# Nanobody substitutions against a Blastopirellula histidine kinase domain protein

The target was a signal transduction histidine kinase dimerisation/phosphoacceptor domain-containing protein from Blastopirellula.

Target sequence: MTADNGATSADAAARKEQLRQLGHDIKSYLGVVTMGFQALDGAKGDPEEFAELFGIIQEDGIKPLKQTVLDMVKLACEEE

Starting nanobody (numbered sequentially, not by an antibody scheme): EVQLVESGGGLVQAGGSLRLSCVASGISVGQLNIAWYRQPPGNERDWVATIINGKSFLADSVKGRFTVSRDNAKNTLYLQMNSLEPEDTATYYCWDTLNEIWGQGTLVTVSS

Co-folded model of the target and the binder:
């Protein structure tokens, strides 16, 4: 029997996997923002492409990034 | 671990075509924010092309001449380069924003 003080080995593994997934998602959404801004420079002469990219940066980058950061902070604060 | 390996570079005459490959290992290209960059001799690396949400975006200097695509079964990102010009001469890199990893690069030389 391994230690059992209110958290099991399965619970610890689940938490570690949650942290890994949140970290992965943060990097992915930052990637969308980074790549989106690079592409915006190339789209400045095309208003429709510019608007589409601006929307992608906001909806697929910044918005989910903010939520993912909040989720990460919440998970970290539960660790007391 | 995660690695990116570029290939397909070489010497080509102006007006020619070349297809570059970026093979990923350790992770699926479908999960990556990968882009093509290039570094002309003696210059900084410049963004060339990326895929975001299945849609391709390219730098103005290569629009209409280059296309970017992905083959998930082969875990590979492609850059198809047509109507090559001497100013396309550069070392081409793929870059993974998720792991912040560059490939080793593949040299493309376009002769006039």
């Amino acid at each position: 029997m391994t230690a059992d003080n209110g958290a099991t080995s399965a619970d610890a593994a689940a938490r570690k996997e949650q942290l890994r997934q949140l970290g992965h998602d943060i990097k992915s959404y930052l990637g969308v923002v980074t790549m989106g801004f690079q592409a915006l420079d190339g789209a400045k002469g095309d208003p429709e492409e510019f608007a589409e990219l601006f929307g992608i940066i906001q909806e697929d980058g910044i918005k989910p990034l903010k939520q993912t950061v909040l989720d990460m902070v919440k998970l970290a604060c539960e660790e007391e | 671990e995660v690695q990116l390996v570029e290939s397909g570079g070489g010497l080509v005459q102006a007006g020619g075509s070349l297809r570059l490959s970026c093979v990923a290992s350790g992770i699926s290209v479908g999960q990556l924010n990968i882009a093509w960059y290039r570094q002309p001799p003696g210059n900084e690396r410049d963004w060339v092309a990326t895929i975001i949400n299945g849609k391709s975006f390219l730098a103005d200097s290569v629009k209409g001449r280059f296309t970017v695509s992905r083959d998930n079964a082969k875990n590979t990102l492609y850059l198809q380069m047509n109507s090559l010009e001497p100013e396309d001469t550069a070392t081409y890199y793929c870059w993974d924003t998720l792991n912040e990893i560059w490939g080793q690069g593949t040299l493309v030389t376009v002769s006039s």

All structures and binding effects described here were computed, not measured.

## Lys55Tyr and Trp95Leu

The first variant replaced binder Lys55 in CDR2, which formed a salt bridge with target Glu52, and Trp95 in CDR3, which lay against target Thr34 and Met35. Predicted binding was weaker than for the starting design, which remained the parent. Tyr55 touched target Ile56 instead, and Leu95 made no steady contact. Losing either the charge pair or the broad aromatic surface could explain the result.

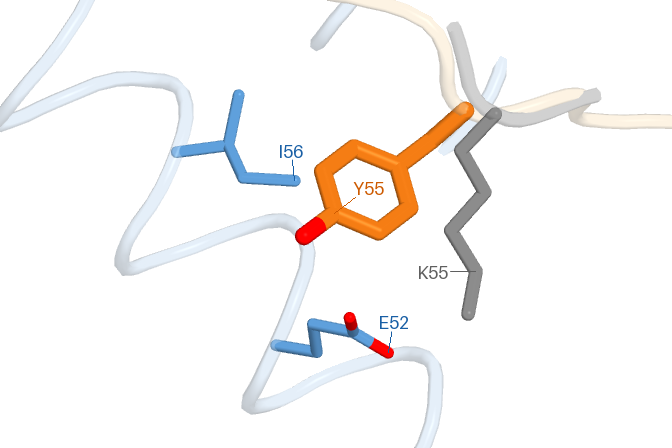
Lys55Tyr beside target Glu52 and Ile56, with the old side chain gray, the new one orange and target residues blue. The close-ups each come from a single predicted structure, whose polar contacts are dashed; some don't hold up in repeat predictions, and the text doesn't count them.

## Asn33Val and Leu98Thr

Binder Asn33 in CDR1 hydrogen-bonded to the backbone of target Ser28 and touched Gly31, while Leu98 in CDR3 rested on target Lys27. The substitutions were predicted to stabilize the complex, and both were carried forward.

Val33 covered target Gly31, Val32 and Met35, although binder Ala35 lost its contact with that methionine. Thr98 touched target His24, Lys27 and Ser28, hydrogen-bonding to the serine. The pair probably matched the helix better, placing a nonpolar group on its hydrophobic stretch and a hydroxyl on its polar one.

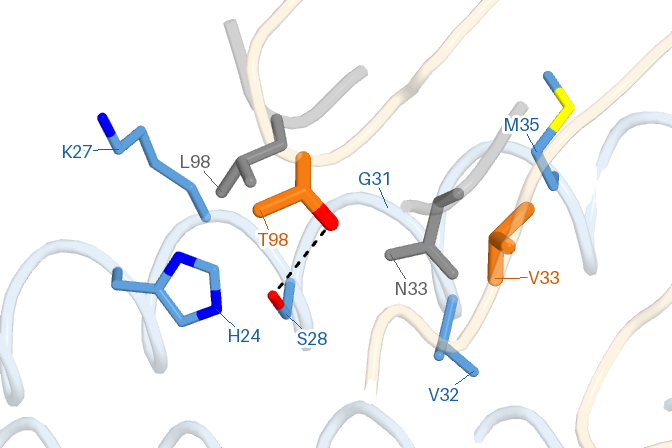
Asn33Val and Leu98Thr with target His24, Lys27, Ser28, Gly31, Val32 and Met35.

## Ile34Leu and Ile52Leu

Two binder isoleucines became leucine: Ile34 in CDR1, with no steady target contact, and Ile52 in CDR2, which touched target Met35 and Ile56. Predicted binding was stronger, and this variant became the parent.

Leu34 also lacked steady contact, and Leu52 kept only Met35. However, binder Gln31 gained backbone hydrogen bonds to target His24 and Ser28, and binder Ala35 regained target Met35, while binder Val33 lost target Val32. The benefit may have been indirect, with altered side-chain branching letting CDR1 settle differently.

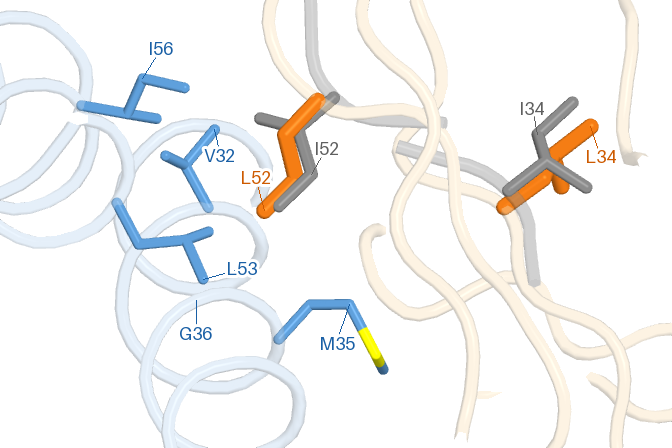
Ile52Leu and Ile34Leu with target Val32, Met35, Gly36, Leu53 and Ile56.

## Thr50Ile and Thr98His

In the parent, Thr50 in CDR2 sat against target Met35, and Thr98 touched target Lys27 and hydrogen-bonded to Ser28. Replacing them was expected to hurt, so the parent was kept. Ile50 still met Met35, and His98 touched target His24, Lys27 and Ser28 without that hydrogen bond. Binder Gln31 also lost its bond to the serine, suggesting that added bulk disturbed a close polar fit.

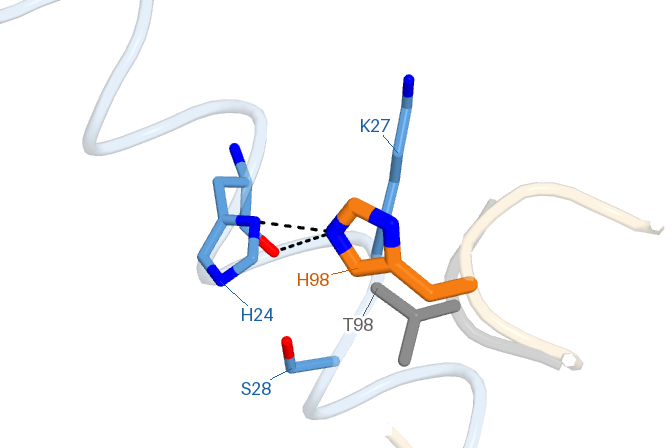
Thr98His with target His24, Lys27 and Ser28.

## Phe57Trp and Asn99Ser

Binder Phe57 in CDR2 nestled among target Ala39, Glu49, Leu53 and Ile56, whereas Asn99 in CDR3 only grazed target Lys27. The variant was predicted to destabilize the complex and was dropped.

Trp57 kept those partners and added target Glu52, while Ser99 had no steady contact. Binder Lys55 stopped lying against Glu52 and gained a salt bridge to target Glu49. The larger ring may have crowded its neighbor, though the serine could also have contributed.

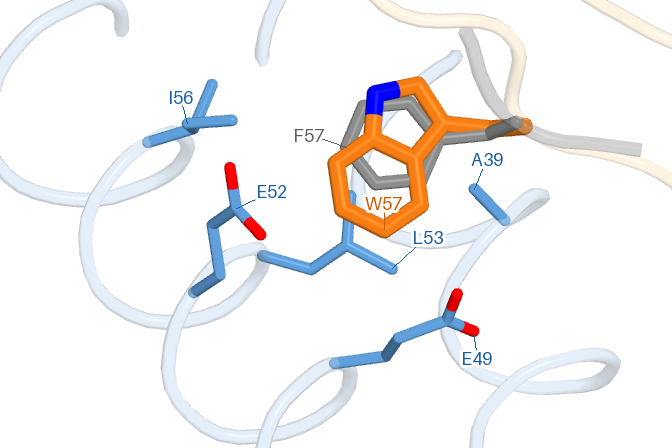
Phe57Trp with target Ala39, Glu49, Glu52, Leu53 and Ile56.

## Thr50Ser and Lys55Met

This variant shortened binder Thr50, which contacted target Met35, and neutralized Lys55, the salt-bridge partner of target Glu52. Predicted binding weakened, and neither substitution was kept. Ser50 scarcely reached Met35, and Met55 lay against target Glu52 and Ile56 with no charge pairing. The threonine methyl group, the lysine charge or both probably mattered.

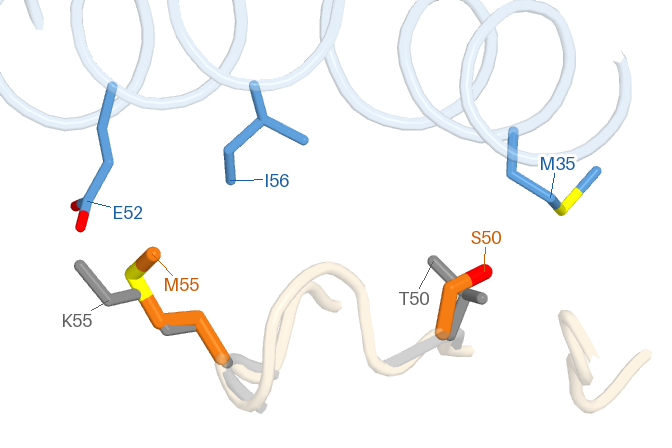
Lys55Met and Thr50Ser with target Met35, Glu52 and Ile56.

## Ala35Tyr and Leu52Pro

Binder Ala35 in CDR1 and Leu52 in CDR2 both touched target Met35. Changing them to tyrosine and proline was predicted to destabilize the complex severely, and the parent stood. The variant could not be placed reliably on the target, so no contacts explained the loss. Tyrosine may have been too large for the space, or proline may have distorted the CDR2 backbone.

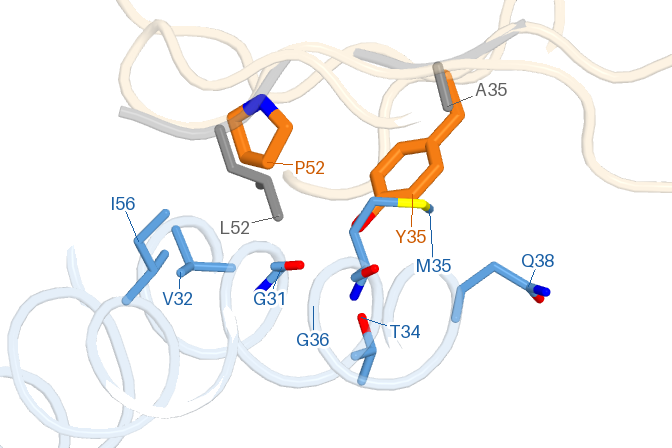
Leu52Pro and Ala35Tyr overlaid on the parent's pose, with target Gly31, Val32, Thr34, Met35, Gly36, Gln38 and Ile56.

## Phe57Arg and Thr97Gly

The ring of binder Phe57 contacted target Ala39, Glu49, Leu53 and Ile56, and Thr97 in CDR3 covered target Gly31 and Met35. These substitutions were expected to hurt and were discarded. Arg57 formed salt bridges with target Glu49 and Glu52 but lost Ile56, while Gly97 only brushed target Lys27 and Gly31. The new charge pairs apparently did not repay the lost nonpolar packing, and glycine may also have loosened the loop.

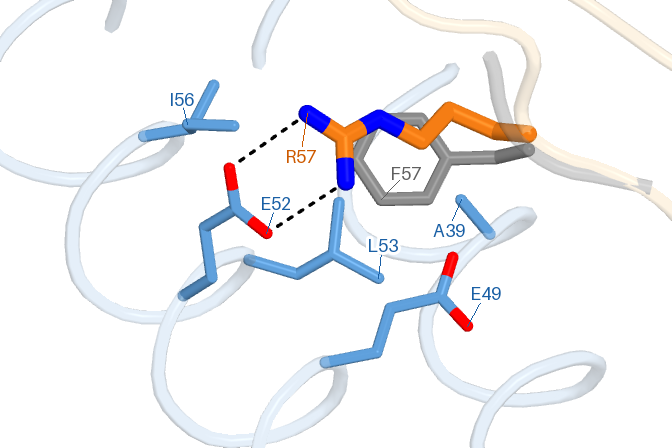
Phe57Arg with target Ala39, Glu49, Glu52, Leu53 and Ile56.

## Thr50Pro and Asn53Asp

Binder Thr50 rested on target Met35, and Asn53, also in CDR2, touched target Ile56 and hydrogen-bonded to target Asp60. The variant had weaker predicted binding and was set aside. Pro50 retained Met35, but Asp53 put a negative charge beside target Asp60 where the hydrogen bond had been. Repulsion was a likely cost, perhaps alongside backbone strain from proline, despite a new hydrogen bond from binder Tyr37 to target Gln38.

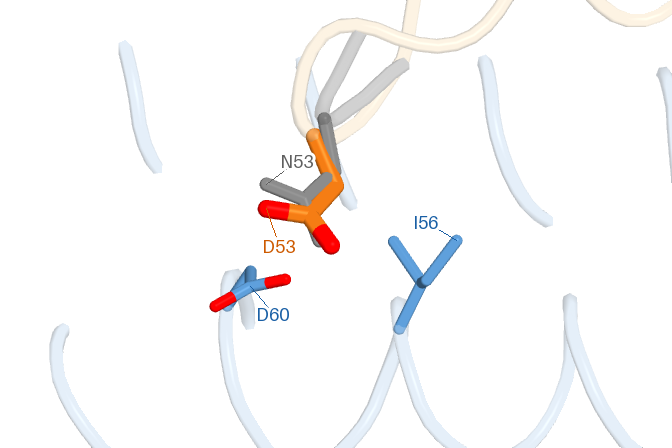
Asn53Asp with target Ile56 and Asp60.

## Thr97Phe and Asn99Lys

Both substitutions fell in the binder's CDR3, where Thr97 met target Gly31 and Met35 and Asn99 lightly touched target Lys27. Together they were predicted to destabilize the complex, leaving the parent unchanged. Phe97 contacted target Leu30, Gly31 and Thr34 but not Met35, and Lys99 just reached target His24. Binder Gln31 lost its bond to target Ser28, so the bulky ring may have shifted the neighboring loop.

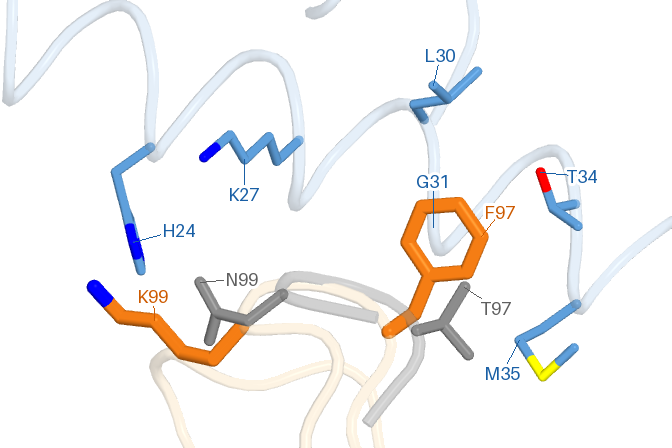
Thr97Phe and Asn99Lys with target His24, Lys27, Leu30, Gly31, Thr34 and Met35.

## Ser56Gly and Thr97Ala

Binder Ser56 in CDR2 had no steady target contact, while Thr97 lay over target Gly31 and Met35. Trimming both side chains was expected to help, and the variant became the parent.

Gly56 likewise made no lasting contact, and Ala97 kept only Met35, but binder Val33 gained target Ser28 and Val32. Alanine may have allowed a closer fit while preserving the methionine contact that glycine and phenylalanine had lost. Extra backbone freedom at Gly56 could equally have contributed.

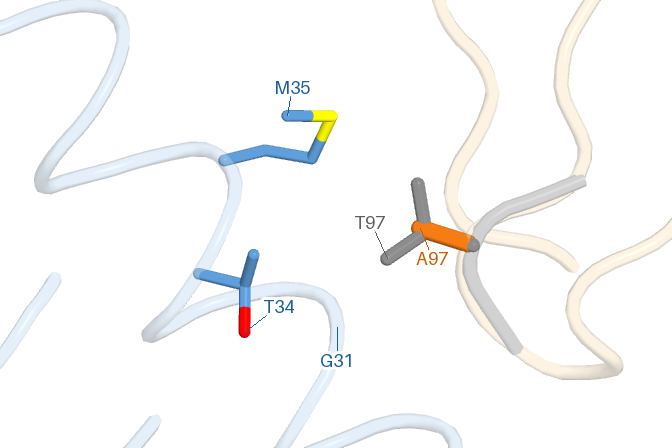
Thr97Ala with target Gly31, Thr34 and Met35.

## Val33Asn and Phe57Lys

Binder Val33 now spanned target Ser28, Gly31, Val32 and Met35, and Phe57 still met target Ala39, Glu49, Leu53 and Ile56. With both replaced, predicted binding was far weaker, and the variant was rejected.

Asn33 hydrogen-bonded to target Ser28 but gave up Val32 and Met35. Lys57, like arginine earlier, paired with target Glu49 and Glu52 and lost Ile56. Binder Gln31 also lost its backbone hydrogen bonds to the target. Stripping nonpolar contact from two sites at once may explain the size of the drop.

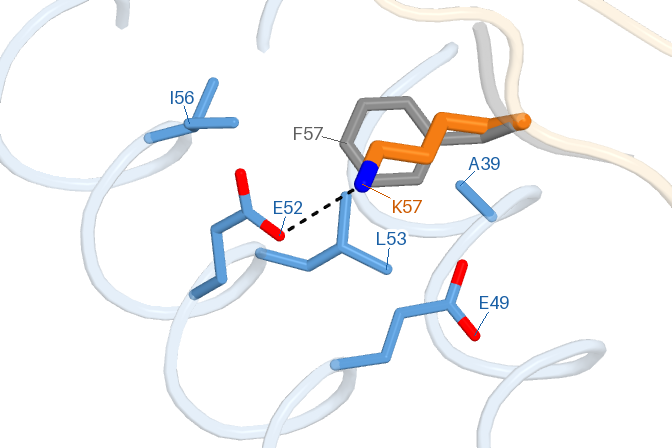
Phe57Lys with target Ala39, Glu49, Glu52, Leu53 and Ile56.

## Phe57Leu and Leu58Trp

This variant changed binder Phe57, in the same target patch, and its neighbor Leu58, which made no steady contact. It was predicted to destabilize the complex and was not retained. Leu57 held target Ala39 and Leu53 but missed Glu49 and Ile56, and Trp58 found no lasting partner. Leucine seemed too small to span the patch, although an indirect effect of tryptophan remained possible.

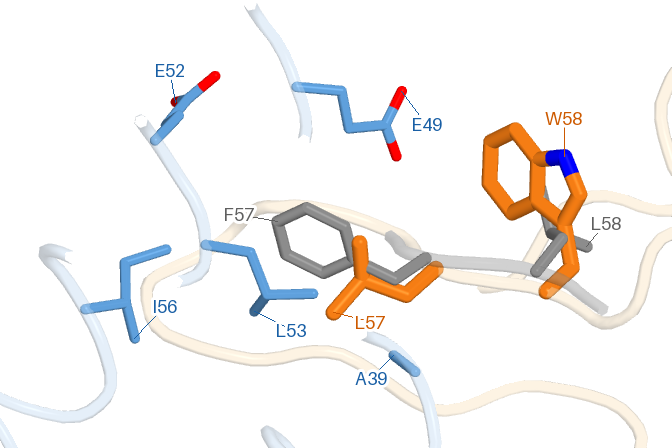
Phe57Leu and Leu58Trp with target Ala39, Glu49, Glu52, Leu53 and Ile56.

## Ile27Asn and Asn99Trp

Binder Ile27 in CDR1 skimmed target His24, and in this parent Asn99 hydrogen-bonded to target Lys27. The pair of substitutions was expected to hurt and went no further. Asn27 had no steady contact, while Trp99 leaned on target His24 and Lys27 without the hydrogen bond. Binder Gln31 lost its bond to that histidine, so the added packing may have been a poor trade for polar interactions.

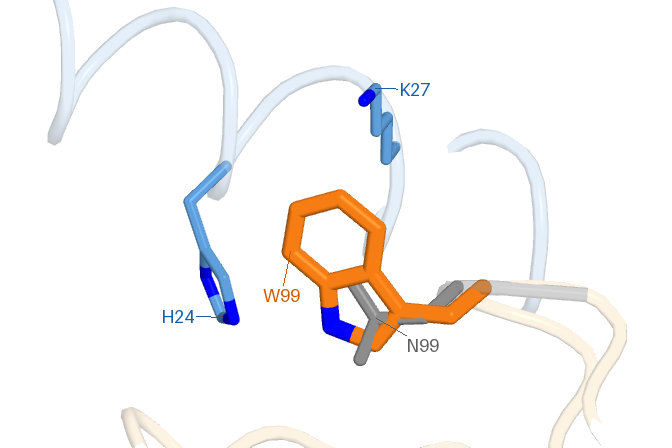
Asn99Trp with target His24 and Lys27.

## Thr50Ser and Asn99Asp

Here the substitutions altered binder Thr50, on target Met35, and Asn99, the hydrogen-bond partner of target Lys27. Predicted binding was weaker, so the parent stayed. Asp99 made a salt bridge with Lys27, but Ser50 again hardly touched Met35, and binder Leu52 lost a contact it had in the parent with target Val32. Poorer packing probably outweighed any benefit from the charge pair.

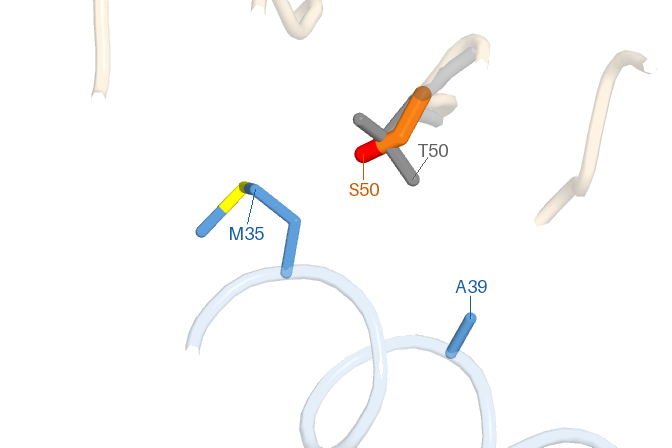
Thr50Ser with target Met35 and Ala39.

## Thr50Leu and Thr98Arg

Larger residues replaced binder Thr50, which contacted target Met35, and Thr98, which touched target Lys27 and hydrogen-bonded to Ser28. The variant was predicted to destabilize the complex greatly and was dropped.

Leu50 extended to target Gln38 and Ala39, and Arg98 hydrogen-bonded to target His24 and Ser28. Meanwhile, binder Gln31 lost its backbone bonds to that histidine and serine, and binder Val33 lost the serine too. The longer side chains probably made their contacts at the expense of CDR1's fit.

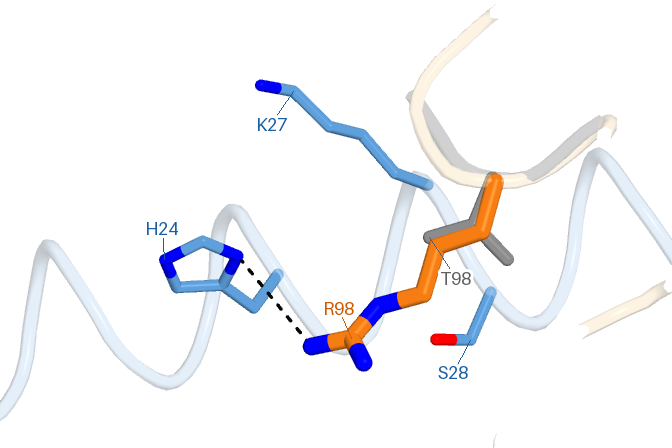
Thr98Arg with target His24, Lys27 and Ser28.

## The final design and what the predictions favor

The best design carried Asn33Val, Ile34Leu, Ile52Leu, Ser56Gly, Thr97Ala and Leu98Thr, and its predicted binding was far stronger than that of the starting nanobody.

Final sequence: EVQLVESGGGLVQAGGSLRLSCVASGISVGQLVLAWYRQPPGNERDWVATILNGKGFLADSVKGRFTVSRDNAKNTLYLQMNSLEPEDTATYYCWDATNEIWGQGTLVTVSS

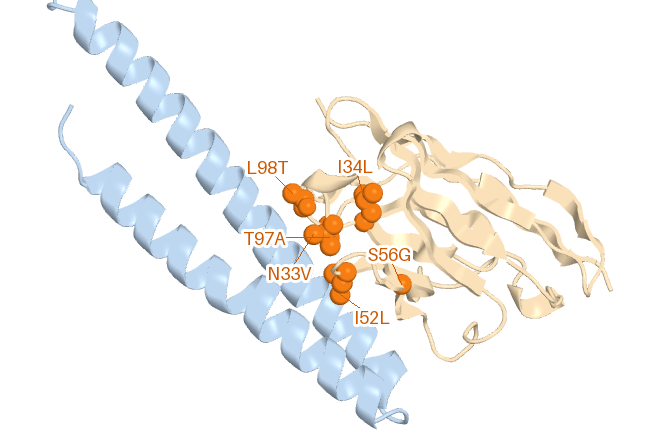
The whole final complex, with the target pale blue, the binder pale orange and side chains that differ from the start as orange spheres.

Because substitutions came in pairs, preferences at single positions are inferences. The predictions favored a snug, largely nonpolar surface around target Met35, built from binder Val33, Thr50, Leu52 and Ala97. Binder position 57 did best as phenylalanine, spanning target Ala39, Leu53 and Ile56. Binder Leu34 and Gly56 accompanied gains without steady contacts of their own.

Around this core, the predictions favored matched polar partners: the binder's Gln31 backbone for target His24 and Ser28, a compact hydroxyl at 98 for target Ser28, Asn99 for target Lys27, neutral Asn53 for target Asp60, and positive Lys55 for target Glu52. Framework Trp47, against target Gln38 and Ala39, and Lys63, paired with target Glu49, were never varied.

The predictions argued against bulky residues at binder positions 35, 97 and 98, shrinking or enlarging Thr50, proline at 50 or 52, a negative charge beside target Asp60, and trading the ring of Phe57 for salt bridges.